A phenylalanine on a loop, with a leucine and an arginine nearby, marks the binding site on our target, a HeH/LEM domain-containing protein. Facing it is a helical minibinder of 93 residues. Every structure and binding effect here is computed, not measured.

Target: MKVTNNSKALQGVHTTAGVVYVLPGETQDLDLTPEGHKGASRLTFMSVDGKAPAADGDEKAELLAKLKALGIDAAGNSKVETLRKKLEEAEAAAAAEKQKVMDELKALNVEFDAEANLEALQAALASAKA

Starting binder: SLFFYFFREALLGIKKFKKELKDPKNQLKFAQDIGKKYPDMNEDGRVALSIAMLAIYIESKKDLEDLMNELRNSFDKETGERLARILKEVLGN

All swaps are in the binder. Each variant is compared with the working design, the best so far, and only improvements carry forward.

## Gln27Met

Gln27, on helix 2, rests against target Leu10 and hydrogen-bonds to its backbone. What consequence does Gln27Met have for binding?

Prediction: Essentially none. Methionine loses the bond but lies against target Ala9 and Leu10, which may compensate.

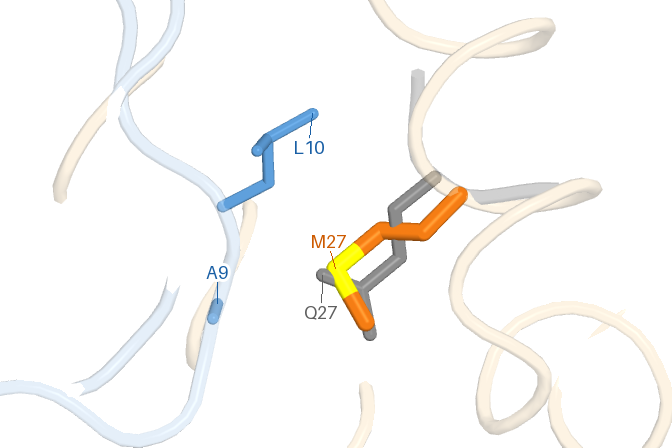
Gln27Met beside target Ala9 and Leu10, with the old side chain gray, the new one orange and target residues blue. Dashes in these pictures mark polar contacts in a single prediction; the description keeps to bonds found in a majority of the models.

## Glu43Asp

Glu43, on helix 3, hydrogen-bonds to the target's His14 and touches its Glu35 and Gly36. How would you characterise the outcome of Glu43Asp?

Prediction: Binding is about unchanged. The shorter acid loses the bond and sits near the like charge of target Glu35, but new packing elsewhere may offset this.

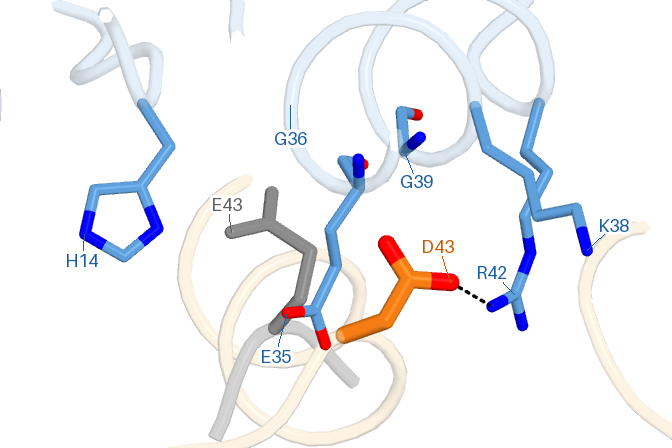
Glu43Asp with target His14, Glu35 and Arg42.

## Leu54Asp

Leu54, on helix 3, leans on target Phe45. Is Leu54Asp an upgrade?

Prediction: No, more of a sidegrade. Aspartate only grazes the target, while binder Glu43 gains a salt bridge to target Arg42, perhaps balancing the loss.

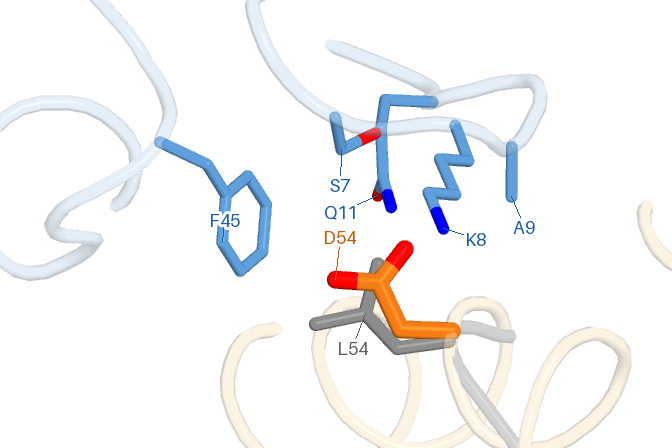
Leu54Asp near target Ser7, Ala9 and Phe45, with the old binder laid onto the new pose.

## Leu28Phe

Leu28, on helix 2, contacts target Leu10 and Tyr21. Does Leu28Phe sacrifice binding strength?

Prediction: No, strength is preserved. The ring reaches both partners, apparently doing the same hydrophobic job.

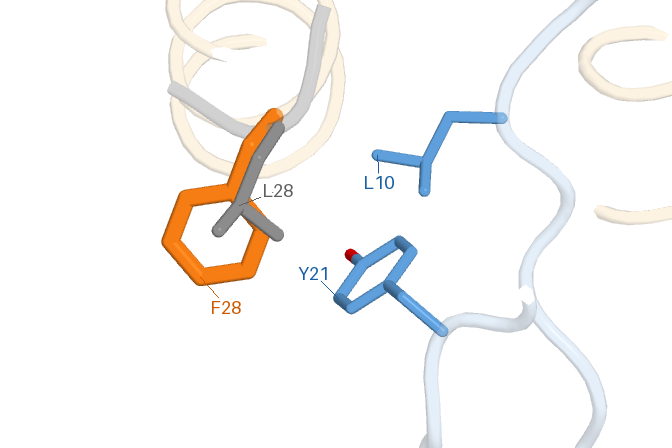
Leu28Phe with target Leu10 and Tyr21.

## Leu54Lys + Glu70Tyr

Leu54 meets target Phe45, while Glu70, on helix 4, brushes target Thr44. What does Leu54Lys + Glu70Tyr do to binding?

Prediction: Little or nothing. Both new side chains touch target Phe45, and the tyrosine hydrogen-bonds to target Thr44. The swaps could each be neutral or could cancel out.

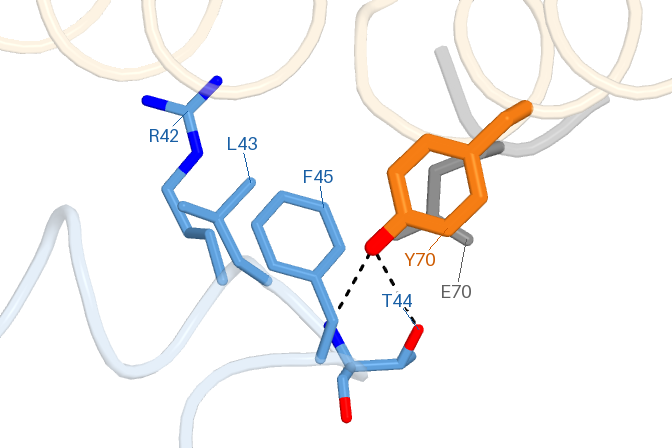
Glu70Tyr beside target Thr44 and Phe45.

## Glu43Lys

Return to Glu43 and its hydrogen bond with target His14. How does binding fare under the charge reversal Glu43Lys?

Prediction: Impaired binding. Lysine still touches that histidine, but the pose shifts and binder Val47 leaves target Gly39 and Leu43. Since aspartate is tolerated, a positive charge near target Lys38 and Arg42 is the likely trouble.

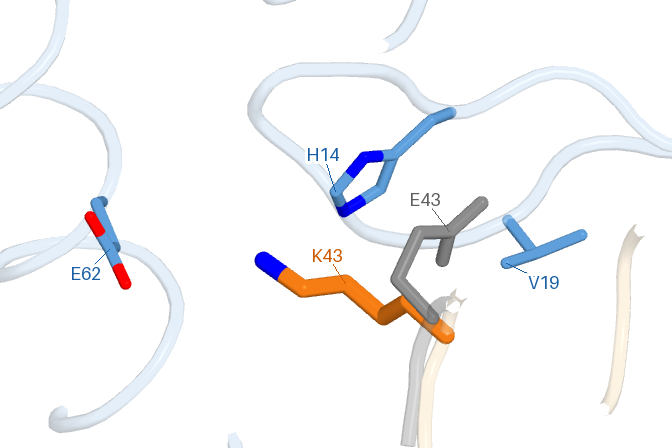
Glu43Lys with target His14, Val19 and Glu62, the old binder overlaid on the new pose.

## Ser74Ala

Ser74, on helix 4, makes only glancing contact with target Arg42. Is Ser74Ala an upgrade?

Prediction: Yes, a large upgrade. The Ala74 backbone hydrogen-bonds to that arginine, which also gains a salt bridge from binder Glu43 and packing from binder Val47. Alanine favors helices and has no hydroxyl to strip of water, so it may help this region settle. Ala74 joins the working design.

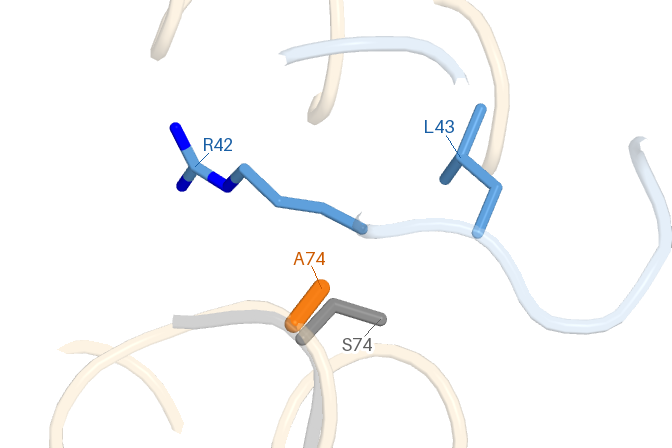
Ser74Ala beside target Arg42 and Leu43.

## Glu43Lys + Glu70Gln

Glu43 now pairs with target Arg42, and Glu70 hydrogen-bonds to target Thr44 and touches target Phe45. Does Glu43Lys + Glu70Gln sacrifice binding strength?

Prediction: Yes, a great deal. Lys43 abandons the salt bridge and touches target His14, while Gln70 keeps a bond to the threonine's backbone. Charge reversal is the likelier cause, though this pair alone cannot settle that.

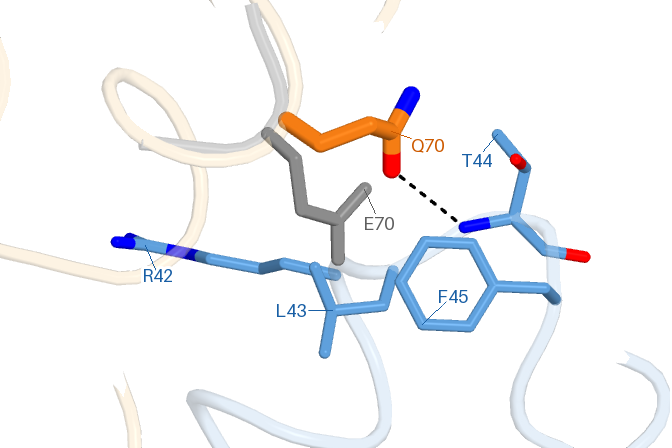
Glu70Gln near target Thr44 and Phe45, with the old binder laid onto the new pose.

## Ser50Ile

Ser50, on helix 3, hydrogen-bonds to target Gln11 through both backbone and side chain, and touches target Leu43. What consequence does Ser50Ile have?

Prediction: Binding becomes much weaker. Isoleucine adds packing against target Gln11 and Phe45, but the side-chain bond goes, as does binder Glu43's salt bridge. The spot seems too tight for it.

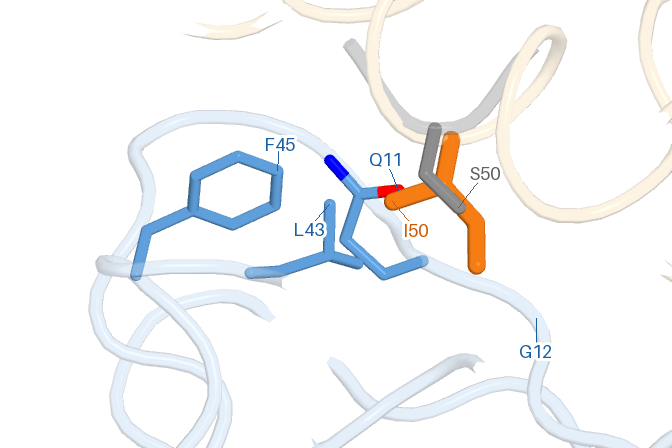
Ser50Ile among target Gln11, Gly12, Leu43 and Phe45.

## Leu54Phe

In the working design, Leu54 nestles against target Ser7, Ala9 and Phe45. How would you characterise Leu54Phe?

Prediction: Greatly impaired binding. The ring loses target Ala9, and binder Glu43 loses its salt bridge. Aspartate and lysine are tolerated here, albeit before Ser74Ala, so rigid bulk may be the problem.

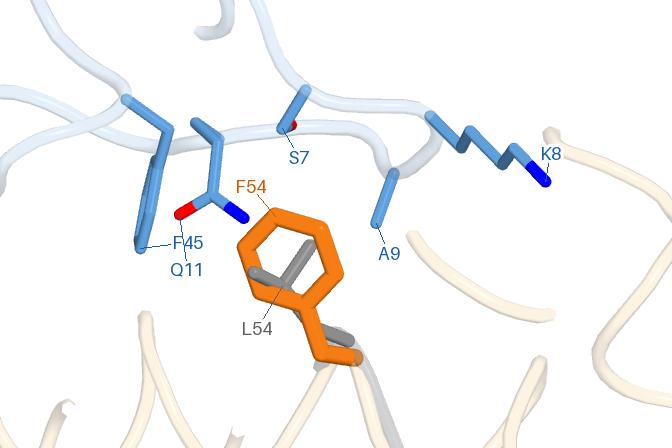
Leu54Phe with target Ser7, Ala9 and Phe45.

## Leu28Ile

Leu28 spans target Leu10 and Tyr21. Is Leu28Ile, which simply moves a branch, an upgrade?

Prediction: No, a downgrade. Isoleucine keeps only target Leu10. Leucine and phenylalanine both reach the tyrosine, suggesting that reach matters as well as hydrophobicity.

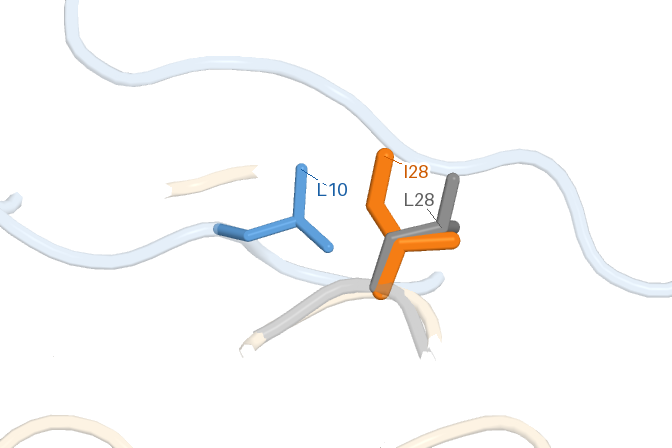
Leu28Ile beside target Leu10, with the old binder overlaid on the new pose.

## Val47Glu

Val47, on helix 3, sits against target Gly39 and Arg42. Does Val47Glu sacrifice binding strength?

Prediction: Yes, severely. The modelled complex is too uncertain for its contacts to be read. Burying a charge plausibly costs more than the nearby arginine can repay.

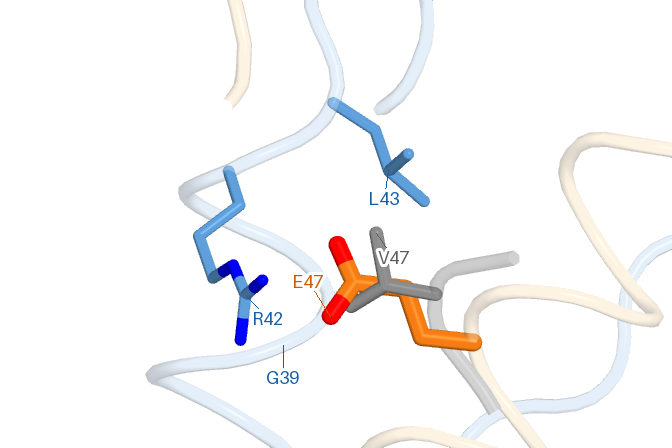
Val47Glu near target Gly39, Arg42 and Leu43, with the variant laid onto the earlier design's pose.

## Ser50His

Consider Ser50 again, bonded to target Gln11 and touching target Leu43. What consequence does Ser50His have?

Prediction: Binding becomes much weaker. Histidine keeps the bonds and adds one to the backbone of target Gly12, though binder Leu54 loses target Ala9. These contacts hardly explain the drop, but together with isoleucine the result suggests a size limit.

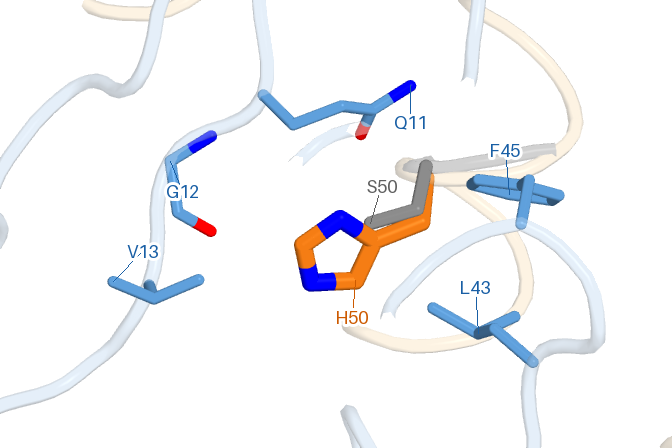
Ser50His among target Gln11, Gly12, Leu43 and Phe45, with the old binder laid onto the new pose.

## Glu70Gln

Glu70 hydrogen-bonds to target Thr44 and rests on target Phe45. How would you characterise Glu70Gln alone?

Prediction: Roughly unchanged binding. Glutamine keeps the phenylalanine contact without the hydrogen bonds, so these appear dispensable. This points to Glu43Lys as the main liability in the earlier pair.

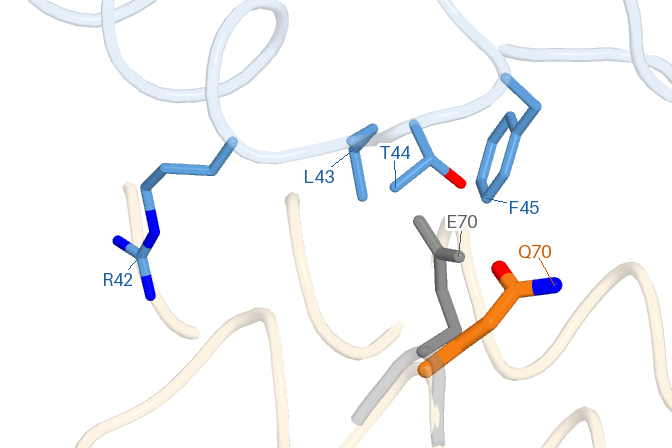
Glu70Gln beside target Thr44 and Phe45.

## Met53Asn

Met53, on helix 3, skims target Ala9, Leu10 and Gln11. Is Met53Asn an upgrade?

Prediction: No, a downgrade. Asparagine skims the same residues, so its direct contacts offer no explanation. Its poorer fit to a helix may contribute.

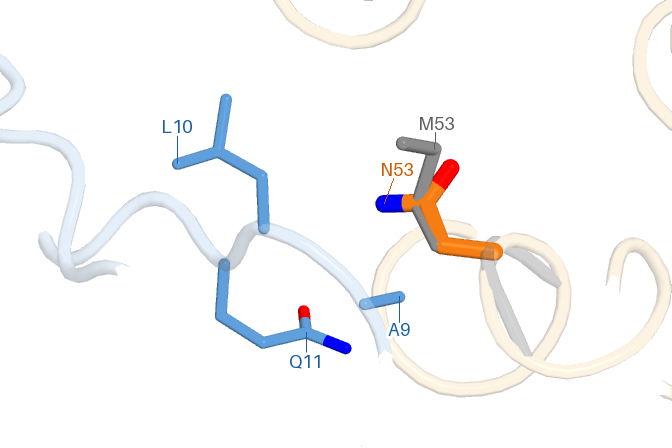
Met53Asn near target Ala9, Leu10 and Gln11.

## Gln27Trp

Gln27 still hydrogen-bonds to the backbone of target Leu10. Does Gln27Trp sacrifice binding strength?

Prediction: Yes, heavily. Tryptophan loses the bond and spreads over target Ala9, Leu10 and Pro24. Methionine gives up the same bond harmlessly in the starting design, so bulk is the likelier fault.

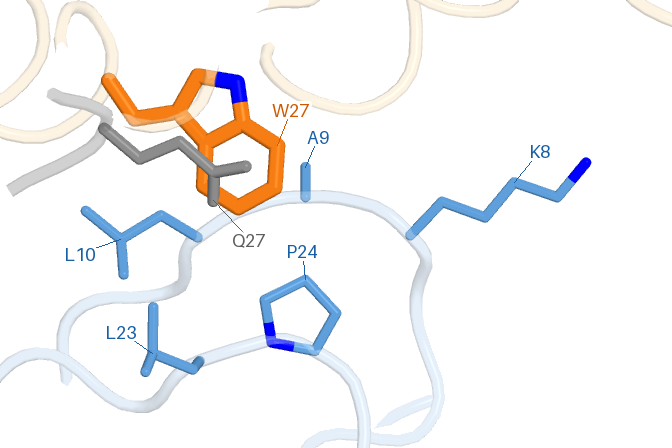
Gln27Trp with target Ala9, Leu10 and Pro24.

## Ala31Gln

Ala31, on helix 2, touches target Tyr21. What does Ala31Gln do to binding?

Prediction: Binding becomes stronger. Glutamine keeps that contact and hydrogen-bonds to the backbone of target Leu10. Its length and amide probably satisfy a polar group that alanine cannot. The working design now carries Gln31 and Ala74.

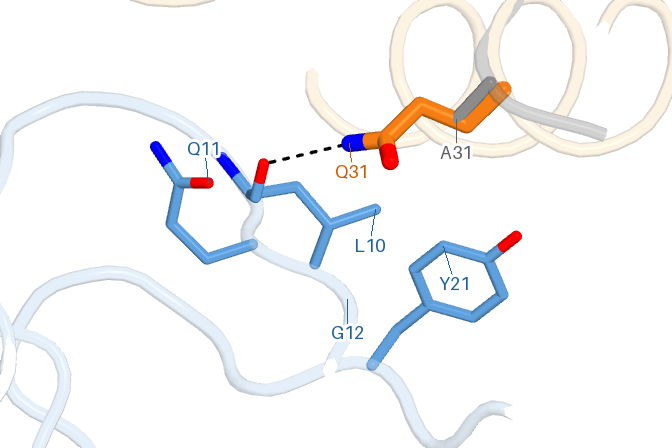
Ala31Gln with target Leu10 and Tyr21.

## Val47Tyr + Ala74Tyr

Val47 lies against target Gly39 and Arg42, and the Ala74 backbone bonds to that arginine. How would you characterise Val47Tyr + Ala74Tyr?

Prediction: Greatly impaired binding. Both rings touch target Gly39 and Leu43 and bond to the target's backbone, but binder Asp44 loses a salt bridge to target Arg42. The rings may crowd a close approach, although neither can be blamed alone.

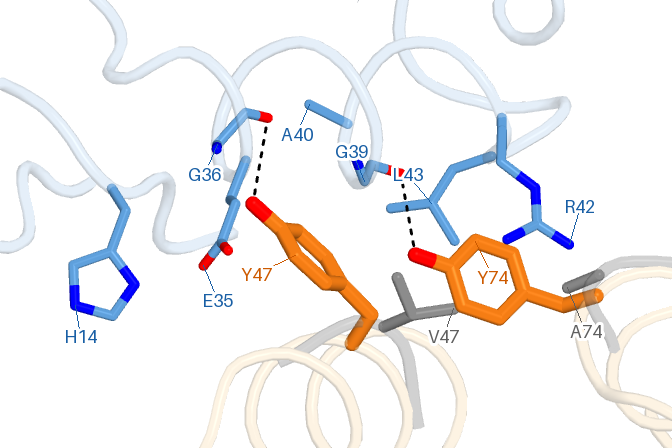
Val47Tyr + Ala74Tyr among target Gly36, Gly39, Arg42 and Leu43.

## Leu2Met + Asn73Lys

Neither Leu2, on helix 1, nor Asn73, on helix 4, touches the target consistently. Is Leu2Met + Asn73Lys an upgrade?

Prediction: Yes, an upgrade, and both swaps are kept. Met2 finds no lasting partner and Lys73 only brushes target Thr44. The contacts do not explain the gain, and neither swap can claim it alone.

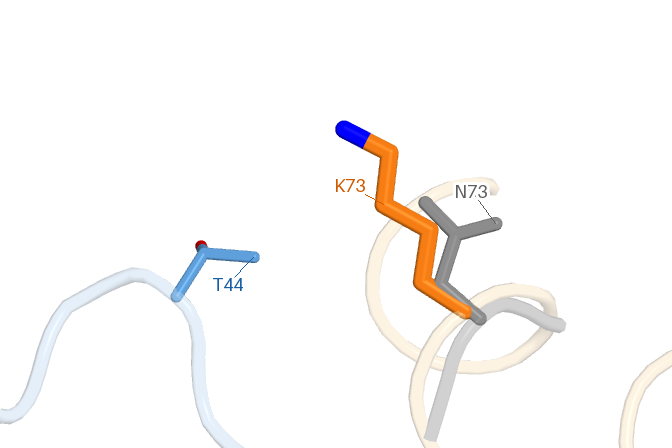
Asn73Lys near target Thr44.

## What does this target want?

The best design carries Leu2Met + Ala31Gln + Asn73Lys + Ser74Ala. Its interface is confidently modelled, and it is predicted to bind far better than the start.

Final binder: SMFFYFFREALLGIKKFKKELKDPKNQLKFQQDIGKKYPDMNEDGRVALSIAMLAIYIESKKDLEDLMNELRKAFDKETGERLARILKEVLGN

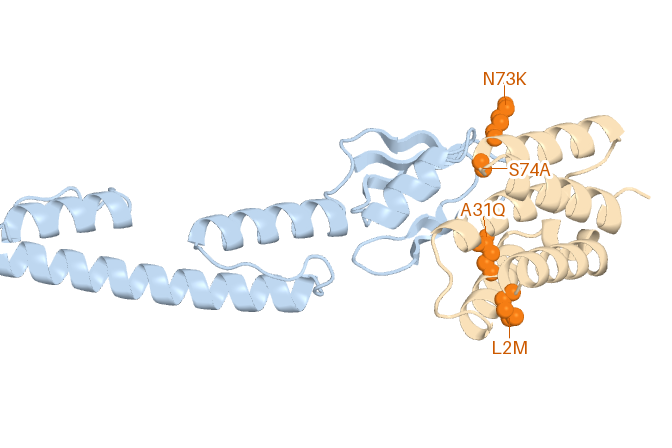
The final complex, target pale blue and binder pale orange, with side chains that differ from the start as orange spheres.

Around target Arg42, the predictions favor acids at binder positions 43 and 44, with compact nonpolar residues at 47 and 74. At the centre, they favor the binder's small Ser50 bonding to target Gln11, while its Ile51 and Leu54 cover target Phe45. Methionine is preferred to asparagine at binder position 53, and position 70 is more forgiving.

Beside target Leu10 and Tyr21, they favor binder glutamines at 27 and 31 that reach the target's backbone, and a hydrophobic residue at 28 that spans both partners. Binder Tyr57 adds cover over target Lys8 and Ala9.

In the binder, the predictions argue against a positive charge at 43, an acid at 47, bulky replacements at 27, 50 or 54, and paired tyrosines at 47 and 74. On this surface, a close fit appears to matter more than extra contacts.